A nanobody against a HotDog ACOT-type domain, change by change

A phenylalanine on a helix is the lone aromatic residue of this site, which also takes in largely hydrophobic strand residues and a polar loop. The target is the HotDog ACOT-type domain-containing protein of Clostridiales bacterium 38-18, possibly just one domain of it, and the binder is a 113-residue nanobody. All structures and binding effects here came from computation, and none was measured.

Target sequence: MLKTSRLIKSEDLNHHGTLFAGRMAEWFVEASFGAAAVAVKNPDQIVCLKVHGLEFRRPAKKGDLIELTAQIANHGRTSITVHCDAKSAISHEPYVSGFITFVNVDEMGNKQPHNLEISYETEELKRLNLEAKALK

Starting nanobody: QVQLVESGGGLVQPGRSLRLSCAASGYLIFALVMAWYRQAPGKQRELVASIQFGDRTRYADSVKGRFTISRDNGKNTVYLQMNSLKPEDTAVYYCNVRFLDYWGQGTQVTVSS

This is the structural model for those sequences.
């Protein structure tokens, strides 16, 4: 599990005064990448394979404090699927959630086994694991 | 449906430069691993350069210091700047989304006197 905090500033806003969807997507990928990279203990081994979509629930506004929570929800031999959830750090109201799949690679950028031992033991992780396994 | 269109190839003299472009449509590429491959006649396709999220890059040894991969996420486009071109760089250059088997049709680069 990796947690990241972001304060929404004027530079992050679109012309409607809400957070750019592109900026949220960048933070989402960055936080999710961090969870995978920490697990393999090497950011050079992790590359993004697929963003499975982002479910936007509400806009973020200037001055909002967002907490992104990223955790591994599924894995294959070379792949790591991360769930990321962005909520208000204060009210816990949801902004965005989604899944991203990364792959473990060698120095040449070719897929290689990560050999992680990951269990999904909490009720939350069991639910996320089932959702992640249903992804195409 | 993802479509990749390469452009910018041509015939140039050794020592000159070319800039290849790969415009992507149907999917946003900012998070993906984008790559340039090349294939010369009678040879296998080889990786030339790749760029991933955070703009980390990788290069084949034969092009290091001469070629630069970059991208413009606003235009959903990947570039390959090819400097100090040599006859051995002659090939069809392909844009690719790594691991997802999405390929462009290729653009010919010919380096000859």
């Amino acid at each position: 599990m990796l947690k990241t905090s972001r304060l929404i500033k004027s530079e992050d806003l679109n012309h409607h005064g809400t957070l750019f969807a592109g900026r949220m997507a960048e933070w989402f990928v960055e936080a999710s990448f961090g969870a995978a990279a920490v697990a393999v203990k090497n950011p050079d081994q992790i590359v993004c394979l697929k963003v499975h979509g982002l479910e936007f629930r509400r806009p973020a506004k200037k001055g909002d404090l967002i907490e992104l929570t990223a955790q591994i929800a599924n894995h294959g031999r070379t792949s790591i699927t991360v769930h990321c959830d962005a909520k208000s750090a204060i009210s816990h109201e949801p902004y965005v959630s989604g899944f991203i799949t990364f792959v473990n690679v060698d120095e040449m950028g070719n897929k290689q086994p990560h050999n992680l031992e990951i269990s999904y033991e909490t009720e939350e992780l069991k639910r996320l694991n089932l959702e992640a396994k249903a992804l195409k | 449906q993802v479509q990749l269109v390469e452009s910018g190839g041509g015939l140039v003299q050794p020592g000159r430069s070319l800039r290849l472009s790969c415009a992507a449509s149907g999917y946003l590429i900012f998070a993906l691993v984008m790559a340039w491959y090349r294939q010369a006649p009678g040879k296998q396709r080889e990786l030339v350069a790749s760029i991933q999220f955070g703009d980390r890059t990788r290069y084949a040894d034969s092009v290091k210091g001469r070629f630069t991969i970059s991208r413009d996420n606003g235009k959903n486009t990947v570039y390959l700047q090819m400097n100090s071109l040599k006859p051995e760089d002659t090939a069809v250059y392909y844009c690719n989304v790594r691991f997802l088997d999405y390929w462009g049709q290729g653009t010919q680069v010919t380096v000859s006197s």

Numbering runs sequentially along each chain, with no antibody scheme. Each mutant was built from and compared with the best design up to that point, which I call the template. Changes always refer to the nanobody.

The first mutant combined Phe30Lys and Val33Leu in CDR1. Phe30 had rested on the target's helix at Ala25, Glu26 and Val29, and Val33 on the target's strand at Val47. With both changes in place, predicted binding was far weaker than for the template. No reliable docked arrangement emerged. A charged lysine is probably a poor cover for alanine and valine, but the two changes were not separated.

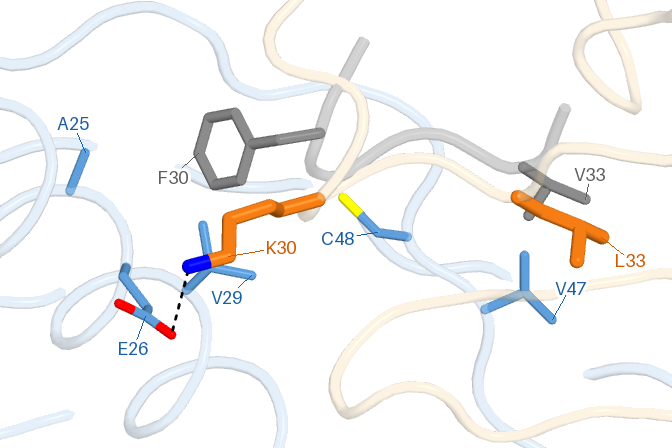
Phe30Lys and Val33Leu beside target Ala25, Glu26, Val29 and Val47, with old side chains in gray, new ones in orange and target residues in blue. Here and below, any dashes link polar atoms that lie close in one sampled model; some don't hold up in repeat predictions, and the text doesn't count them.

The next mutant paired Val33Ser with Arg98Lys. Val33 had touched target Val47, while Arg98 in CDR3 had lain against the target's loop, hydrogen bonding to the Gly109 backbone and to Asn110. Given these changes, the nanobody was expected to bind much worse, and its position on the target became uncertain. Serine offers little hydrophobic surface, and lysine keeps arginine's charge without its flat, branched set of hydrogen bond donors. Either loss could have mattered.

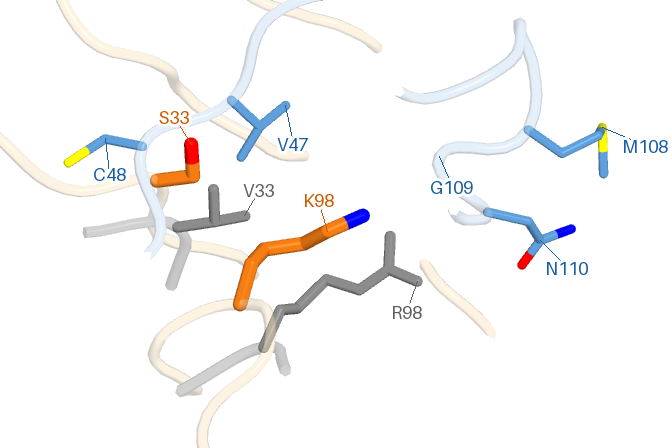
Val33Ser and Arg98Lys with target Val47, Cys48, Gly109 and Asn110.

Phe53Asn was then tried with Arg98His. Phe53 in CDR2 had packed against Val29 and Glu30 on the target's helix, and Arg98 had bonded to the target's loop. The computed effect on binding was strongly detrimental, with no trustworthy model of the complex. Both replacements were shorter than the originals and may have fallen short of their partners.

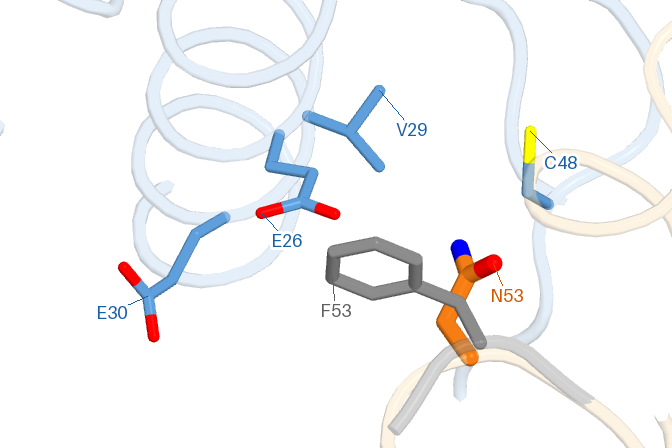
Phe53Asn, laid onto the earlier design's pose, with target Glu26, Val29, Glu30 and Cys48.

Phe53Asn was also made alone, replacing only the ring that lay on target Val29 and Glu30. Against the template, the prediction came out sharply negative, again without a dependable pose. This change was therefore enough by itself to account for the previous result. A small polar amide presumably could not supply the ring's broad contact with the helix.

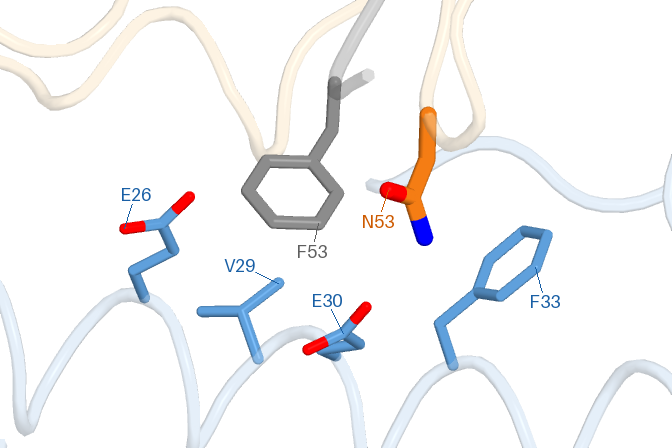
Phe53Asn with target Glu26, Val29, Glu30 and Phe33.

Gln52Leu and Arg56Met came together in CDR2. Gln52 had hydrogen bonded to the backbone of target Ile46 and touched Val47, and Arg56 had packed against target Asp44 in a salt bridge. With this pair in place, modelled binding was much weaker than for the template, and the nanobody could not be placed with confidence. Neither new side chain could reproduce those polar interactions, though the blame could not be divided between them.

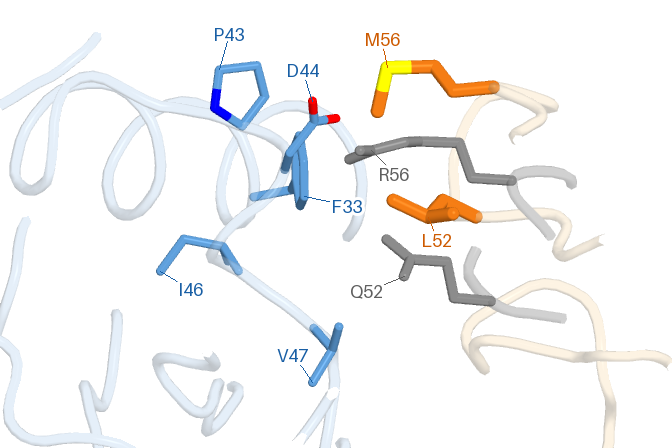
Gln52Leu and Arg56Met with target Pro43, Asp44, Ile46 and Val47.

Another mutant carried Leu32Met in CDR1 and Leu100Gln in CDR3. Leu32 had only grazed target Cys48, Leu49 and Lys50, and Leu100 had leaned on target Leu49. So changed, the nanobody was predicted to bind better, and it became the template. Met32 settled onto target Cys48 and Leu49, and Gln100 hydrogen bonded to the Leu49 backbone. A flexible methionine may have fitted the strand more closely, while the amide found a backbone partner that a leucine side chain cannot use. The gain belonged to the pair, since neither was tested alone.

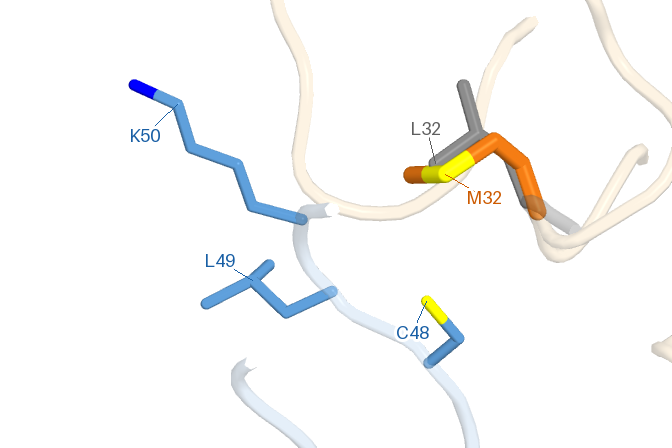
Leu32Met with target Cys48, Leu49 and Lys50.

Val33Tyr followed, at the position that had packed only on target Val47. Its predicted effect on binding was favorable, and it was carried forward. Tyr33 kept the Val47 contact and added a hydrogen bond to the backbone of target Gly109, so it was probably long enough to span strand and loop. Its neighbors adjusted too: Gln52 gained a bond to the target's Asp44 backbone, Phe53 reached the target's Phe33, and Arg58 met target Met108. The nanobody's Phe99, meanwhile, lost contact with target Leu49 and Val103.

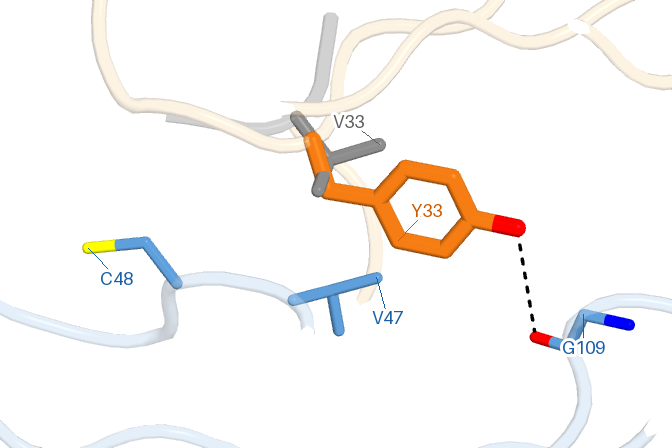
Val33Tyr with target Val47, Cys48 and Gly109.

Tyr33Leu replaced the tyrosine that touched target Val47 and bonded to Gly109. Compared with the template, the computed outcome was negative. Leu33 only brushed target Val47 and Cys48, and Arg58 came away from target Met108 and Gly109, although Phe99 regained target Val103. Hydrophobicity alone apparently did not replace tyrosine's reach and hydroxyl. The complex still held a pose, which cast some suspicion on Phe30Lys in the first mutant, albeit on a different template.

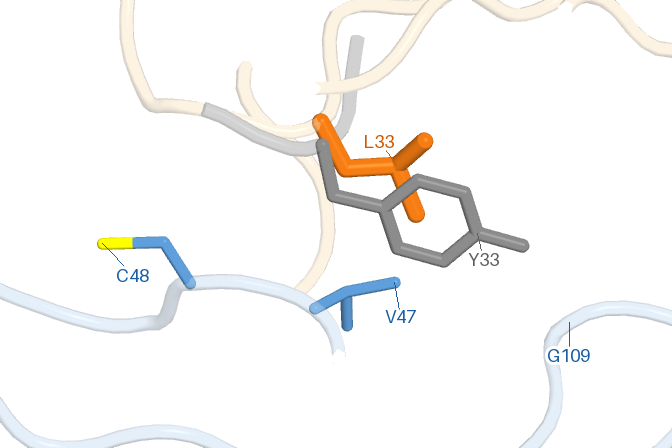
Tyr33Leu with target Val47, Cys48 and Gly109.

Phe53Ile was combined with Arg98Ile. In this template Phe53 had covered target Val29, Glu30 and Phe33, and Arg98 had bonded to the target's Gly109 backbone. With the isoleucines in place, predicted binding was far weaker, and no convincing complex formed. Isoleucine lacks both an aromatic face and a side-chain donor, so either site could have been responsible.

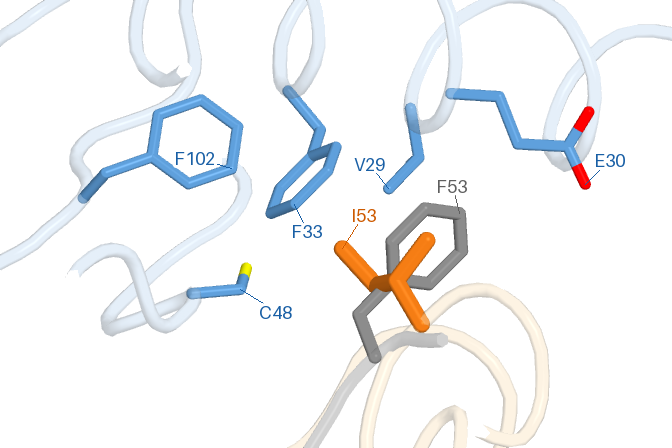
Phe53Ile with target Val29, Glu30, Phe33 and Cys48.

Phe53Ser changed only the residue lying across target Val29, Glu30 and Phe33. With serine there, the nanobody was expected to bind worse. Ser53 made just a glancing contact with the target's Phe33, which again suggested that this helix rewards a large nonpolar surface. The drop was milder than with asparagine, but the templates differed, and the contacts did not explain the gap.

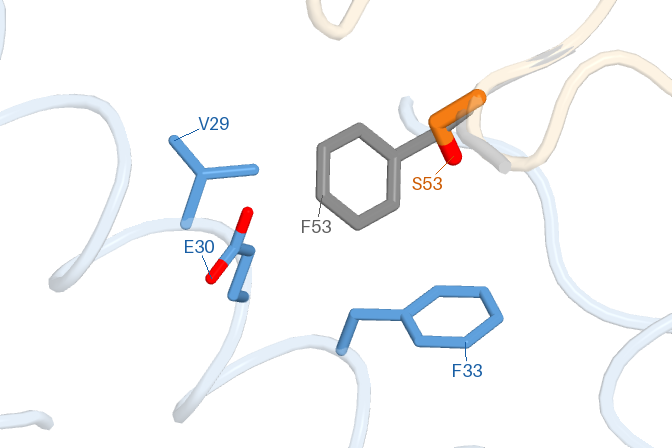
Phe53Ser with target Val29, Glu30 and Phe33.

Arg98Gln was a single change to the residue that bonded to the target's Gly109 backbone. Its modelled effect was severely detrimental, leaving the binding geometry unresolved. Glutamine can donate hydrogen bonds, so polarity alone seemed insufficient. Arginine's length, its charge or both were probably needed at this loop.

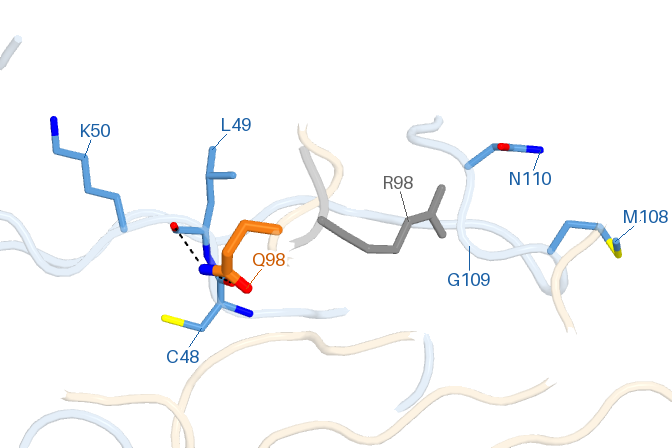
Arg98Gln with target Met108, Gly109 and Asn110.

Phe30Leu came with Arg58Gln. Phe30 had sat on target Ala25, Glu26 and Val29. Arg58 in CDR2 had hydrogen bonded to the backbones of target Asp44 and Glu107 and lain against Met108 and Gly109. Relative to the template, the computed result was heavily negative, with no credible pose. Leucine may have covered too little of the helix, or glutamine may have been too short to link Asp44 with the loop.

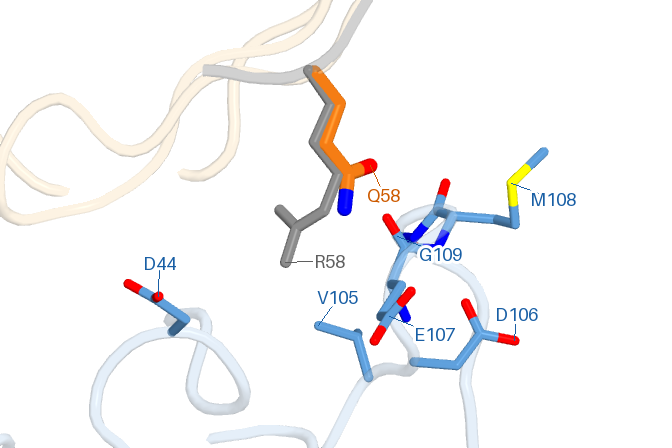
Arg58Gln, laid onto the earlier design's pose, with target Asp44, Glu107, Met108 and Gly109.

Arg98Leu put a nonpolar side chain where arginine had bonded to target Gly109. With it in place, predicted binding was much weaker than for the template, and the docking was unreliable. Taken with the glutamine result, this suggested that neither a neutral amide nor hydrophobic bulk could stand in for the guanidinium group.

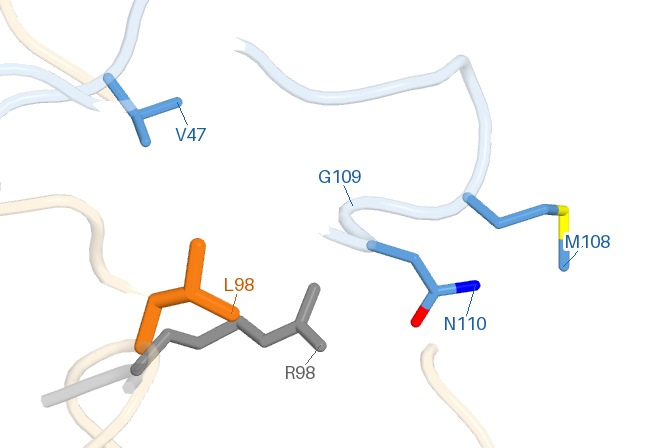
Arg98Leu with target Val47, Met108, Gly109 and Asn110.

Tyr33Leu was next combined with Phe53Val. The nanobody's Tyr33 had contacted target Val47 and Gly109, and Phe53 had contacted target Val29, Glu30 and Phe33. Given both changes, the nanobody was predicted to bind worse. Leu33 packed on target Val47 without the Gly109 bond, while Val53 still touched the same helix residues. Gln52 lost its contacts with target Asp44 and Val47, Arg56 shifted its packing from target Asp44 to Phe33 and Pro43, and Phe99 picked up target Val47. Tyr33Leu had already been unfavorable alone, so valine's own cost remained unclear.

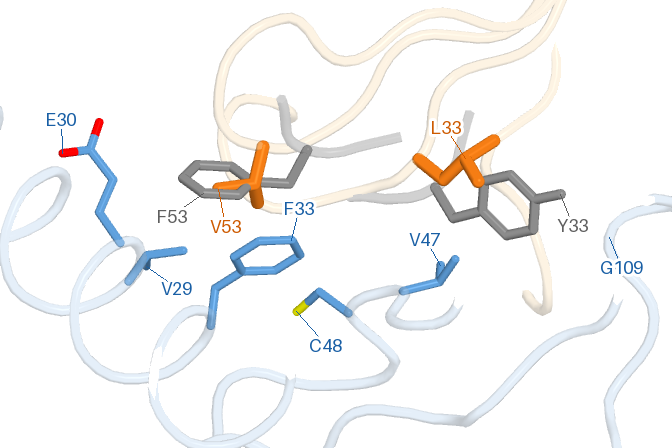
Tyr33Leu and Phe53Val with target Val29, Glu30, Phe33, Val47 and Gly109.

Phe99Ser altered the CDR3 residue that had packed on target Val105 and Lys111. The computed effect on binding was very detrimental, and no well-defined complex remained. The ring had probably shielded the valine and the hydrocarbon part of the lysine, a job for which serine is too small and polar.

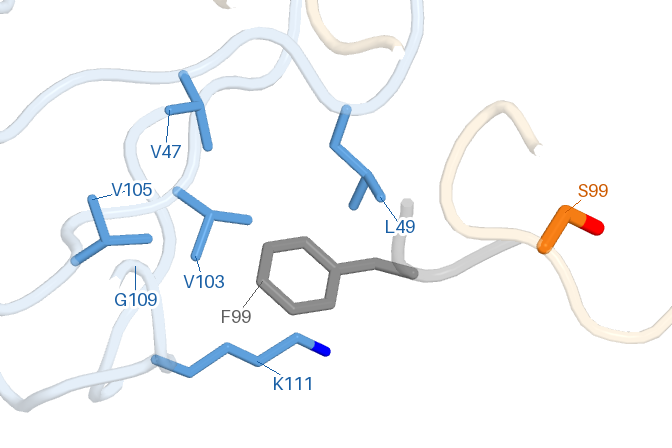
Phe99Ser, laid onto the earlier design's pose, with target Val103, Val105 and Lys111.

Arg56Tyr replaced the arginine that had packed against target Asp44 and formed a salt bridge with it. Set against the template, the predicted outcome was positive, and this mutant became the new template. Tyr56 still packed on target Asp44, with no salt bridge. The contacts did not explain the gain, though an exposed ion pair often contributes little, and a more rigid ring may cost less to immobilize. In hindsight, losing the salt bridge need not have been the trouble with Gln52Leu and Arg56Met.

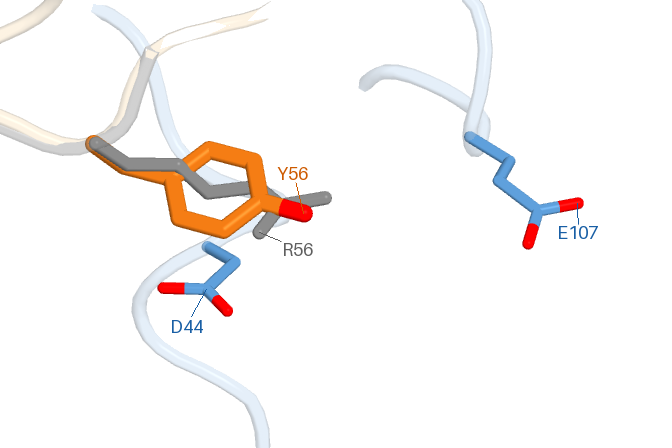
Arg56Tyr with target Asp44 and Glu107.

Met32Trp was tried with Phe53His. Met32 had lain on target Cys48 and Leu49, and Phe53 on target Val29, Glu30 and Phe33. With these changes in place, modelled binding was far weaker than for the template, and the nanobody had no settled placement. Tryptophan may have crowded the strand, or histidine may have been too polar for the helix patch.

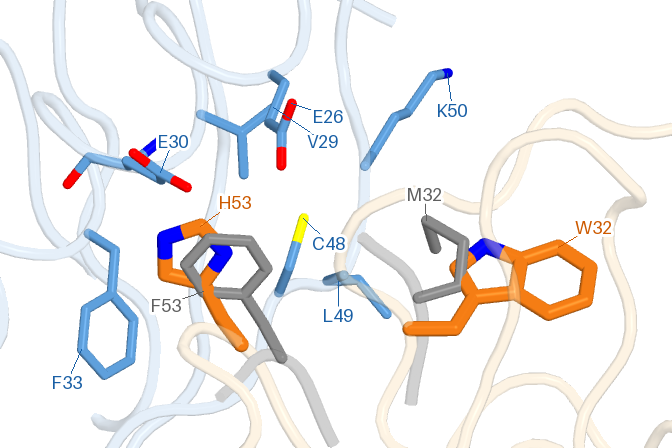
Met32Trp and Phe53His with target Val29, Glu30, Phe33, Cys48 and Leu49.

The best design overall carried Leu32Met, Val33Tyr, Arg56Tyr and Leu100Gln. It was predicted to bind far better than the starting nanobody, with a confidently modelled interface.

Final nanobody: QVQLVESGGGLVQPGRSLRLSCAASGYLIFAMYMAWYRQAPGKQRELVASIQFGDYTRYADSVKGRFTISRDNGKNTVYLQMNSLKPEDTAVYYCNVRFQDYWGQGTQVTVSS

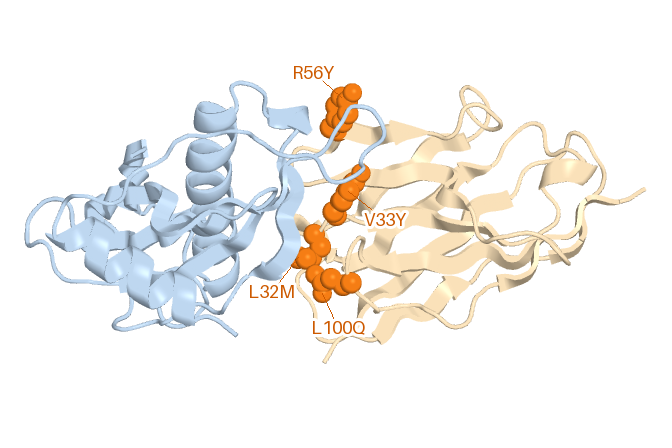
The whole final complex, with the target in pale blue, the nanobody in pale orange and the side chains that differ from the start as orange spheres.

The predictions favored nonpolar cover on the target's hydrophobic patches, combined with hydrogen bonds to its backbone. Single changes gave the clearest support to the nanobody's Phe53 on target Val29, Glu30 and Phe33, its Phe99 on target Val105 and Lys111, and its Arg98 at target Gly109 and Asn110. Tyrosine was preferred to valine or leucine at nanobody position 33, over target Val47, although its Gly109 bond was absent from the final model. Tyrosine also beat arginine at position 56, beside target Asp44.

Evidence from paired changes was less direct. It favored Met32 and Gln100 together along target Cys48 and Leu49, and keeping Phe30 on the target's helix and Gln52 and Arg58 as partners for the target's backbone. The changes the predictions most clearly argued against were small polar residues at nanobody positions 53 and 99, and shorter, uncharged replacements for Arg98.